# Tuning a nanobody against a DUF3876 protein

The target is a DUF3876 domain-containing protein from Bacteroidales.

Target sequence: MFRTGNGTDHKIVSWLDFSLRDITGRWVSPEGAPGVRIFRNEARKNGGLWLELTYNNPQAVYSRPVKEVFGVRYFDLYGRVEIAYDGEREILLLSDYGEYIREEEPRITENQ

Starting nanobody, numbered sequentially rather than by an antibody scheme: QVQLVESGGGVVQPGRSLRLSCAASGSTSRIEIMGWYRQAPGKQRELVASILIKDGSTNYADSVKGRFTISRDNSKNTMYLQMNSLKPEDTAVYYCYAELPDEDVPPGEGYIRYWGQGTQVTVSS

The predicted pose of the binder on its target:
């Protein structure tokens, strides 16, 4: 369940109303939660939208399908993790992991 | 656990060819998908090509169809990406990946994807 201080239910409801194509890409947590990538799984028939979560090993990541029940998007990883998106700030919100910002290309152009 | 090592990247002129290799080691028998992603500076990592191990069916990004061919040599646990008619917009770091079921969840409910460290391809005159 999301928390944003005093008026969580009204803001959280508006952040549930987003297009799934708006959240694709790579996301980083300023608070150090595991990194997130949201993508269309084109390699599998009827693949849909999936979420990768990089926990302890950046060369081995876990993926789960993005699901929807009663207008709530979520994925299952040790319980339901709800997905919200604040389009005005471009902030992805995961109920168990907090706020994420879209990853910019940093000074890591040396890919070795 | 699976380890992936890419090779074959380099600097080439437009119109030339390169062949990338990805050697897989470790617990490779459960791999269901292998493939290639690429990431250009300032862009998101995108799928280039993939192969389903079960039936050999392939998928290609529209931008590489007809120019790139993915193939696999099962005897060496090695996957290849033949890249012909290279263009400057193909410049990127190319990452090999392998995907297998996560045994901690019911079938179809989760996967583990392993990534290589990437190999640079630069197409410039």
């Amino acid at each position: 369940m999301f928390r944003t201080g005093n008026g969580t239910d009204h803001k959280i409801v508006s952040w549930l109303d987003f297009s799934l194509r708006d959240i694709t890409g790579r996301w980083v947590s300023p608070e150090g939660a595991p990194g997130v990538r949201i993508f269309r799984n084109e390699a599998r028939k009827n693949g849909g939208l999936w979420l990768e979560l990089t926990y302890n090993n950046p060369q081995a990541v876990y993926s789960r399908p993005v699901k929807e029940v009663f207008g709530v998007r979520y994925f299952d990883l040790y319980g339901r993790v709800e997905i919200a998106y604040d389009g005005e700030r471009e902030i992805l919100l995961l109920s168990d992991y907090g706020e994420y910002i879209r990853e910019e290309e940093p000074r890591i152009t040396e890919n070795q | 656990q699976v380890q992936l090592v890419e090779s074959g990247g380099g600097v080439v002129q437009p119109g030339r060819s390169l062949r990338l290799s990805c050697a897989a080691s470790g617990s490779t028998s459960r791999i269901e998908i292998m493939g290639w992603y690429r990431q250009a500076p300032g862009k998101q990592r995108e799928l280039v090509a993939s192969i389903l191990i079960k039936d050999g069916s392939t998928n290609y990004a529209d931008s590489v169809k007809g120019r790139f061919t993915i193939s696999r040599d099962n005897s060496k646990n090695t996957m290849y990406l033949q890249m012909n008619s290279l263009k400057p917009e193909d410049t990127a770091v190319y990452y090999c990946y392998a995907e297998l079921p996560d045994e901690d969840v019911p079938p179809g409910e989760g996967y583990i994807r392993y990534w290589g460290q990437g190999t640079q391809v630069t197409v410039s005159s």

Every structure and every effect on binding described here comes from computation, and none has been measured.

## 1. Tyr114Ser

Tyr114, in the nanobody's CDR3, rests against the target's Ala60. Can a small serine stand in for it?

The mutant scores below the starting design, which remains the running best. It has no reliable predicted pose, but serine is probably too short and polar to cover the alanine as the ring does.

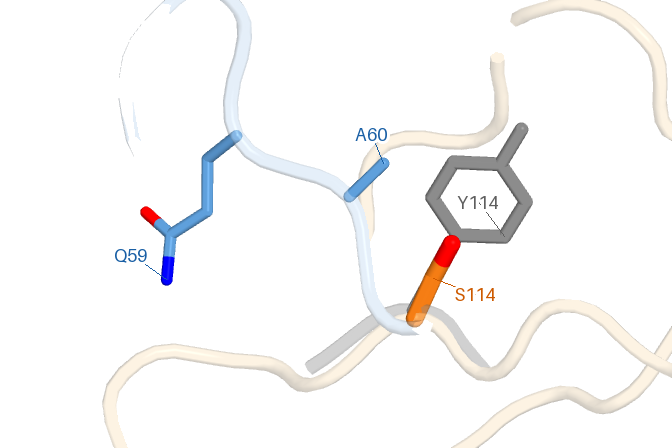
Tyr114Ser beside target Gln59 and Ala60, with the old side chain in gray, the new one in orange and target residues in blue. Each close-up shows one of several predicted models, with close polar atoms joined by dashes; only those that persist from model to model count as bonds in the text.

## 2. Tyr111Asn

CDR3's Tyr111 lies against the target's Trp50 and Arg44, hydrogen-bonds to that arginine, and pairs backbone to backbone with target Ser63. What happens when it becomes asparagine?

The modelled interface deteriorates, and the swap is dropped. The new contacts are uncertain, though a polar amide may be a poor partner for the broad ring of Trp50.

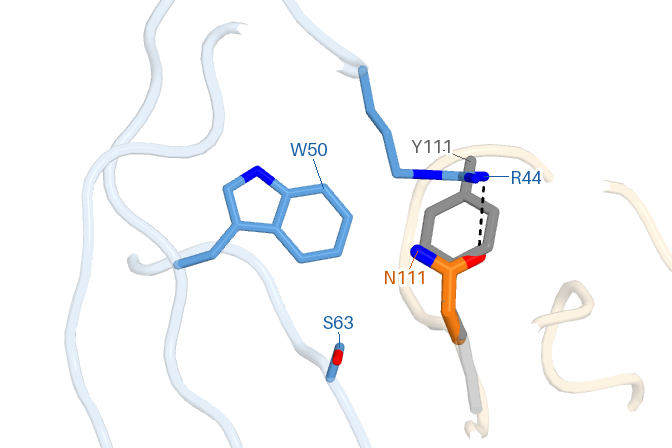
Tyr111Asn with target Arg44, Trp50 and Ser63.

## 3. Gly110Gln

Gly110 in CDR3 only grazes the target's Trp50, Ser63 and Arg64. What does adding a glutamine side chain do here?

This mutant scores below the running best and cannot be placed with confidence. Glycine, which stays, may allow a close approach or a backbone turn that a side chain hinders.

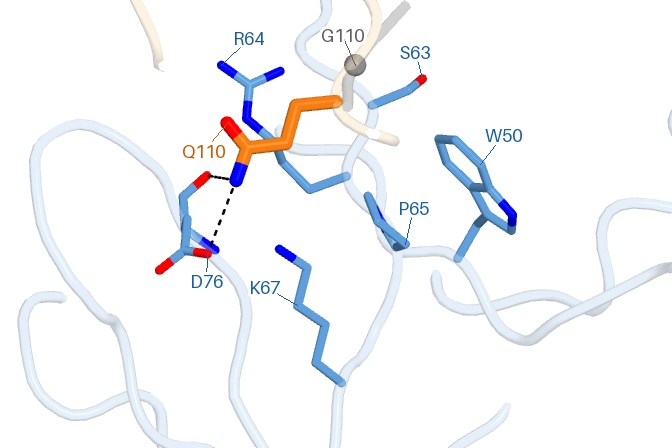
Gly110Gln among target residues including Trp50, Ser63 and Arg64.

## 4. Arg113Glu

CDR3's Arg113 forms a salt bridge with target Glu52 and a backbone hydrogen bond with target Val61, while sitting near the like charge of target Arg37. How does reversing its charge with glutamate play out?

The score is about level, so arginine is retained. No dependable pose emerges, but relief from Arg37 could plausibly be offset by new repulsion from Glu52.

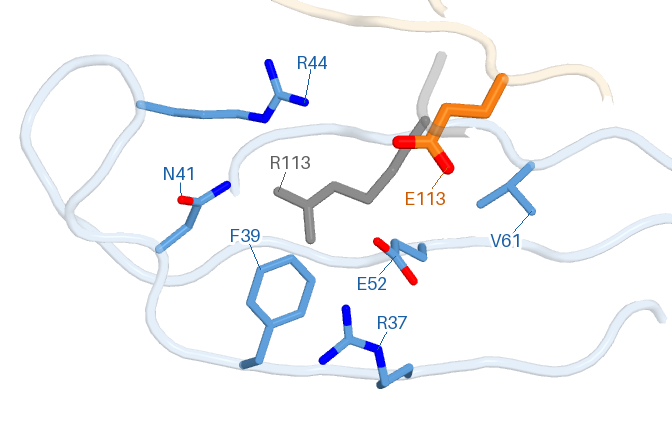
Arg113Glu with nearby target residues, including Arg37, Glu52 and Val61.

## 5. Tyr111Arg

Back at the binder's Tyr111, can arginine take over the ring's place against the target's Trp50 and Arg44?

The result falls below the running best, with no trustworthy placement, and tyrosine stays. Arginine can stack on tryptophan, but here it would probably also bring a positive charge close to Arg44.

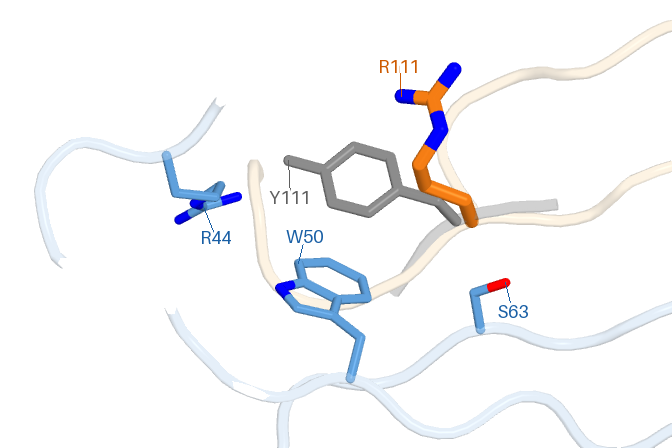
Tyr111Arg alongside target Arg44, Trp50 and Ser63.

## 6. Ile112Ser

Ile112 of CDR3 leans on Tyr62, in a strand of the target. How does serine fare in its place?

With serine the modelled interface deteriorates, so the swap is set aside. Although the pose is unresolved, a likely cost is the loss of nonpolar surface against the tyrosine ring.

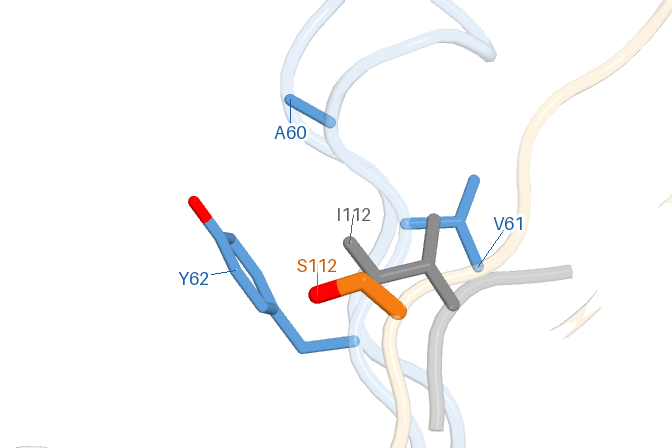
Ile112Ser next to target Ala60, Val61 and Tyr62.

## 7. Glu109Asp

Glu109 in CDR3 makes a salt bridge with the target's Lys67. Does it matter if aspartate offers the same charge on a side chain one carbon shorter?

It does: the mutant scores above the starting design and becomes the running best. Asp109 keeps the bridge to Lys67 while the nanobody shifts on the target. The shorter reach may favor that new seating, though the salt bridge alone does not explain the gain.

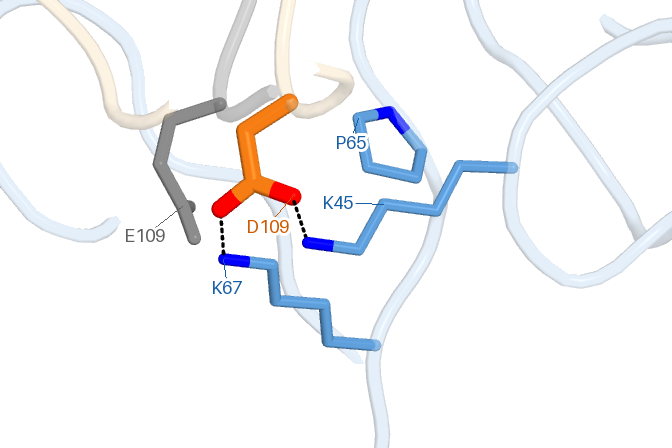
Glu109Asp with target Lys45, Pro65 and Lys67.

## 8. Asp109Tyr

The binder's new Asp109 pairs with target Lys67. What if a neutral, aromatic tyrosine occupies that spot?

The modelled interface deteriorates sharply, and aspartate is kept. The prediction settles on no clear pose. Tyrosine cannot form the salt bridge, and its bulk may also be hard to accommodate.

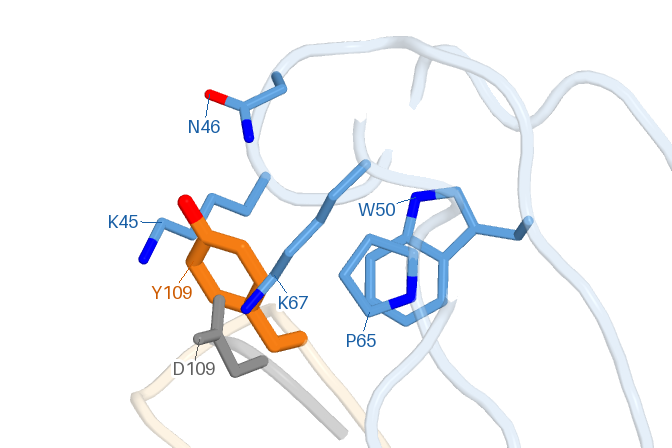
Asp109Tyr laid onto the earlier design's pose, near target residues including Trp50, Pro65 and Lys67.

## 9. Arg113Asn

In the running best, the binder's Arg113 still bridges to target Glu52 and pairs its backbone with target Val61. What follows from a swap to the shorter, uncharged asparagine?

The modelled interface improves, and Asn113 is carried forward. It hydrogen-bonds to Glu52, keeps the backbone pairing and now also packs against Val61.

The pose shifts too. Binder Ile33 regains its starting contacts with target Ala43 and Arg44, and framework Gln39 gains a hydrogen bond to target Glu105, while binder Asp109 loses its bridge to target Lys67. A compact amide may satisfy Glu52 while letting other parts of the nanobody settle closer.

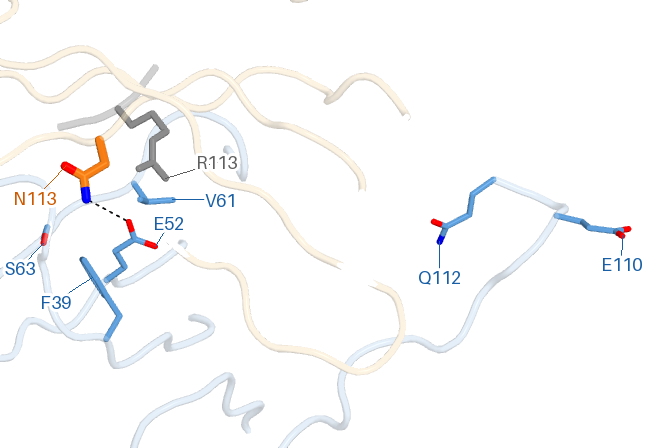
Arg113Asn among target residues including Phe39, Glu52, Val61 and Ser63.

## 10. Ile33Val

Ile33 in CDR1 sits against Ala43 and Arg44 in a target loop. What is the effect of trimming it by one carbon, to valine?

The mutant scores above the running best and replaces it. Val33 packs against Arg44 alone, and the binder's Asn59 picks up a contact with target Lys45. Perhaps the smaller branched side chain lets this loop fit more comfortably against CDR1 and CDR2 together.

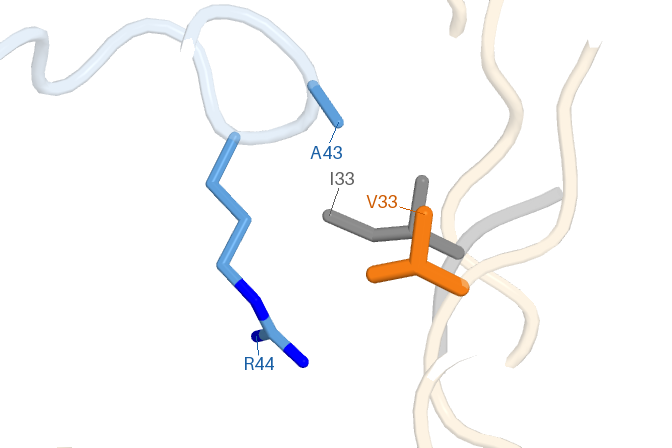
Ile33Val beside target Ala43 and Arg44.

## 11. Val33Pro

The binder's Val33 now touches target Arg44. Can proline, also small and nonpolar, do the same job?

Proline scores far below valine, which stays, and leaves the pose in doubt. Its ring restricts the backbone and removes an amide hydrogen, so it may distort CDR1 where it meets the target loop.

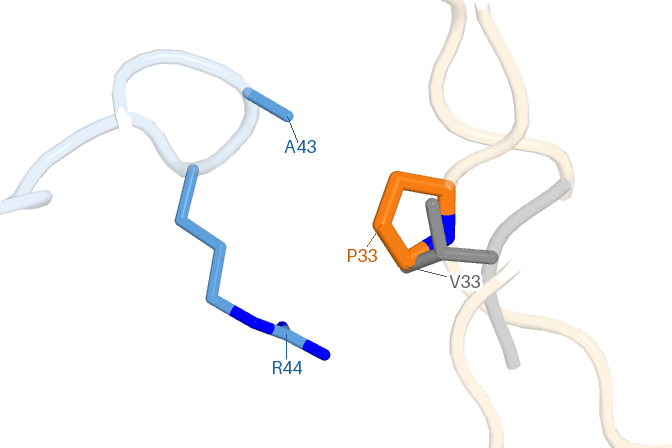
Val33Pro with target Ala43 and Arg44.

## 12. Gly56Asn

Gly56 in CDR2 has no lasting contact with the target. Does asparagine here change anything?

The score hardly moves, and the swap is not adopted. Asn56 finds no steady partner either, which probably accounts for the tolerance. Elsewhere, framework Pro41 loses touch with target Ile108 at no evident cost.

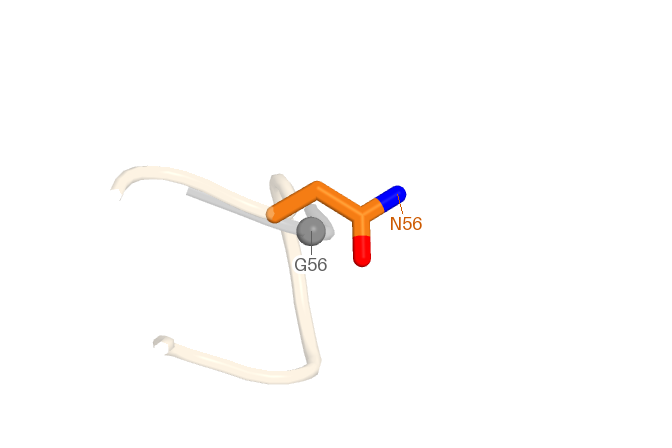
Gly56Asn, with no target residue close enough to be drawn.

## 13. Ser50Met

CDR2's Ser50 nestles against target Ala43 and hydrogen-bonds to its backbone. How does a longer, nonpolar methionine compare?

The modelled interface deteriorates badly, so serine remains. The mutant has no convincing pose. Methionine lacks the hydroxyl for that hydrogen bond and probably needs more room than the target loop leaves.

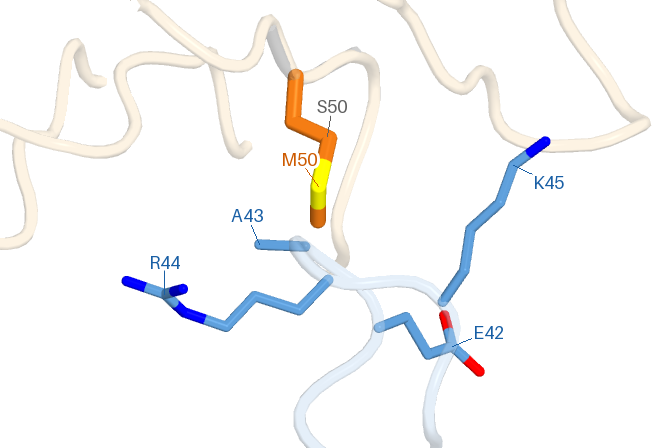
Ser50Met laid onto the earlier design's pose, with target Glu42, Ala43, Arg44 and Lys45.

## 14. Gly110Phe

The binder's Gly110 lies just within reach of target Trp50, Ser63 and Arg64. What does a phenylalanine ring make of those neighbors?

This mutant lands far below the running best and is discarded, its placement uncertain. Tryptophan and arginine can both stack with a ring, but this position may lack the space or backbone geometry to present one.

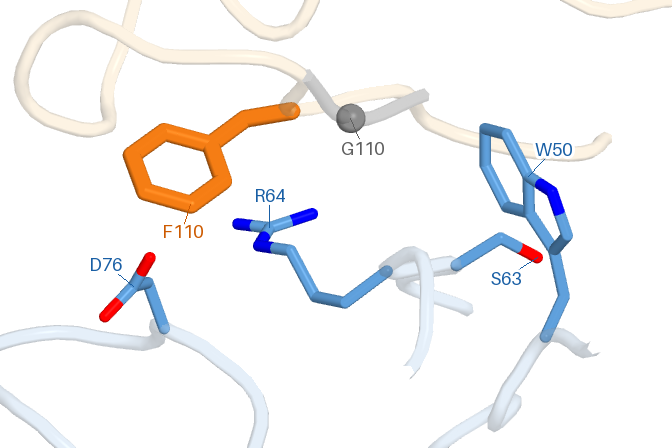
Gly110Phe near target Trp50, Ser63, Arg64 and Asp76.

## 15. Thr58Asp

Thr58 in CDR2 brushes the target's Lys45. What comes of putting a negatively charged aspartate there?

The mutant scores roughly even with the running best, which keeps its threonine. Asp58 makes only the same glancing contact and forms no salt bridge. Opposite charges at the edge of an interface may add little when water can surround both.

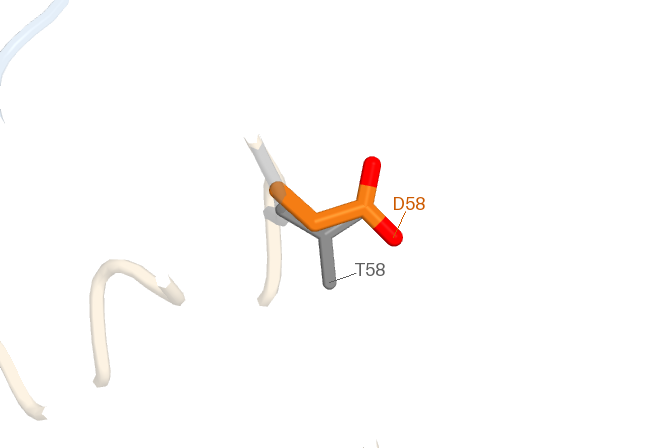
Thr58Asp, shown without target residues because none is near enough to draw.

## 16. Ile112Gln

The binder's Ile112 still packs against target Tyr62. Can glutamine, with more reach than the serine tried earlier, fill the role?

The modelled interface deteriorates steeply, with no reliable pose, and isoleucine stays. Both polar replacements lose ground, which suggests that Tyr62 favors a nonpolar partner. Isoleucine's branching may also help keep this stretch of CDR3 extended.

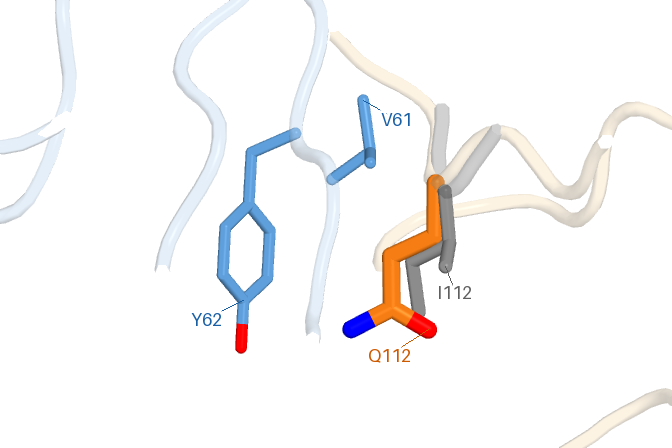
Ile112Gln beside target Val61 and Tyr62.

## 17. Gly110Asn

Asparagine can often adopt the unusual backbone angles of glycine. Can it replace the binder's Gly110, where the chain skims target Trp50, Ser63 and Arg64?

It scores far below the running best and is not kept, and its contacts cannot be read with confidence. With glutamine, phenylalanine and asparagine all disfavored, the likeliest inference is that this spot depends on glycine's small size or flexibility.

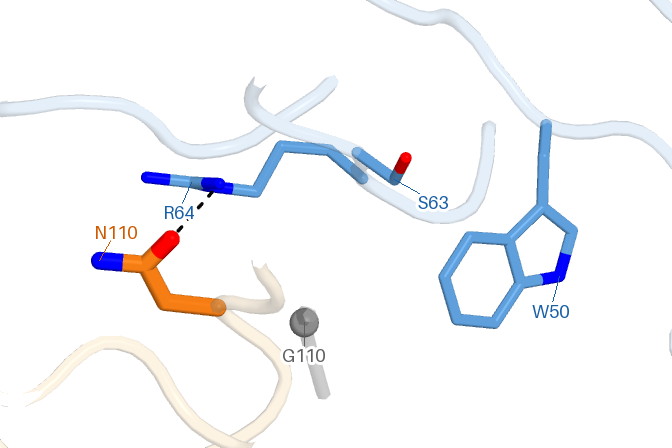
Gly110Asn with target Trp50, Ser63 and Arg64.

## 18. Tyr111Thr

The binder's Tyr111 continues to contact target Trp50 and Arg44, with hydrogen bonds to that arginine and to the backbone of target Ser63. What happens with a small, branched threonine?

The modelled interface improves, making this mutant the running best. Thr111 gives up Arg44 but keeps the Trp50 packing and the Ser63 pairing. Two starting contacts return: binder Tyr114 rests on target Ala60, and binder Trp115 pairs its backbone with target Gln59. Meanwhile binder Asn113 stops packing against target Val61.

Threonine favors extended strands and offers a methyl group without a charge. That may help CDR3 align with the target strand, and could explain why it fares differently from asparagine and arginine.

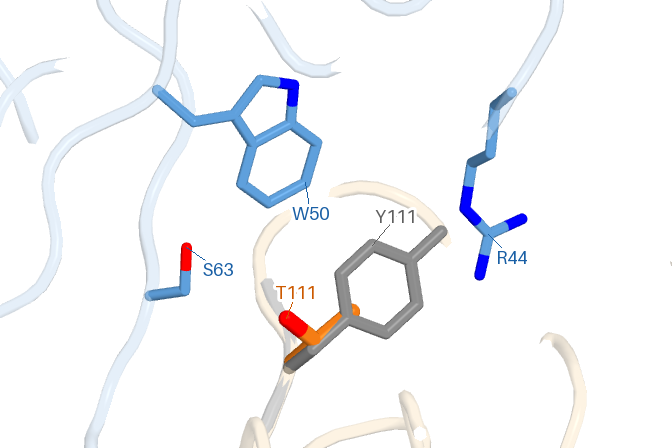
Tyr111Thr alongside target Arg44, Trp50 and Ser63.

## 19. Asn113Ser

The binder's Asn113 now hydrogen-bonds to target Glu52 and Ser63, besides pairing its backbone with target Val61. Can serine's hydroxyl serve in place of the amide?

The mutant scores far below the running best, so asparagine stays. No firm pose is available, but serine is probably too short to link Glu52 and Ser63 at once.

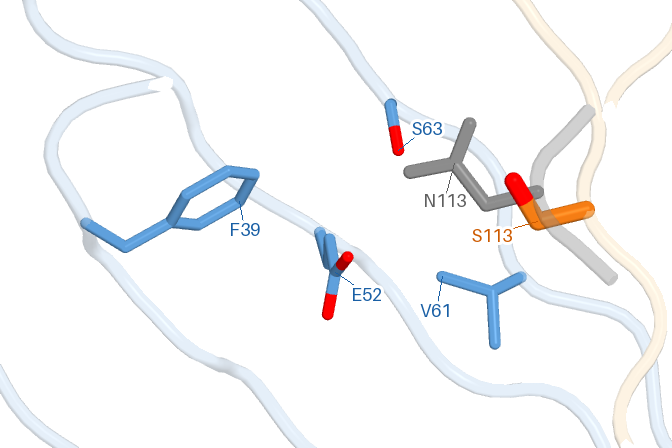
Asn113Ser with target Phe39, Glu52, Val61 and Ser63.

## What this target wants from a binder

The overall best design carries Ile33Val, Glu109Asp, Tyr111Thr and Arg113Asn. It scores far above the start, and its interface is predicted with confidence.

Its sequence: QVQLVESGGGVVQPGRSLRLSCAASGSTSRIEVMGWYRQAPGKQRELVASILIKDGSTNYADSVKGRFTISRDNSKNTMYLQMNSLKPEDTAVYYCYAELPDEDVPPGDGTINYWGQGTQVTVSS

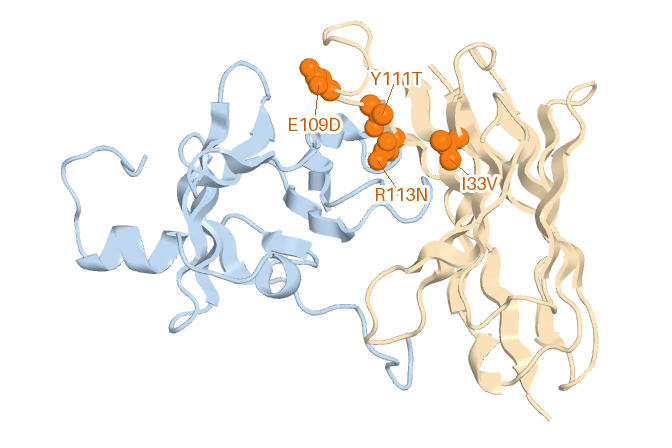
The whole final complex, with the target in pale blue, the binder in pale orange and side chains that differ from the start as orange spheres.

The predictions favor a binder that runs alongside the target from Gln59 to Ser63, held by backbone hydrogen bonds from its own positions 111, 113 and 115. Along this stretch they prefer a compact, branched threonine at 111 against target Trp50, a nonpolar isoleucine at 112 against target Tyr62, an amide at 113 reaching target Glu52 and Ser63, and a tyrosine at 114 over target Ala60. Glycine is favored just before it, at 110.

Acidic binder residues meet the target's positive charges in the model: Glu32 and Glu99 pair with Arg44, Asp102 with Arg64, and Asp109 with Lys67. Only 109 is varied among these, and there the shorter acid is preferred. The target loop around Ala43 and Arg44 appears to suit small partners, with valine at binder position 33 and a hydrogen-bonding serine at 50. Framework residues also contact the target from Glu105 to Arg107, though no swap tests their contribution.

The predictions disfavor the side chains tried at binder position 110, polar residues at 112, asparagine or arginine at 111, serine at 113 or 114, proline at 33, and bulky replacements at 50 or 109. Every retained swap shortens a side chain while preserving a contact with the target, so the expected gains in binding come with a more compact residue whose chemistry still matches its partner.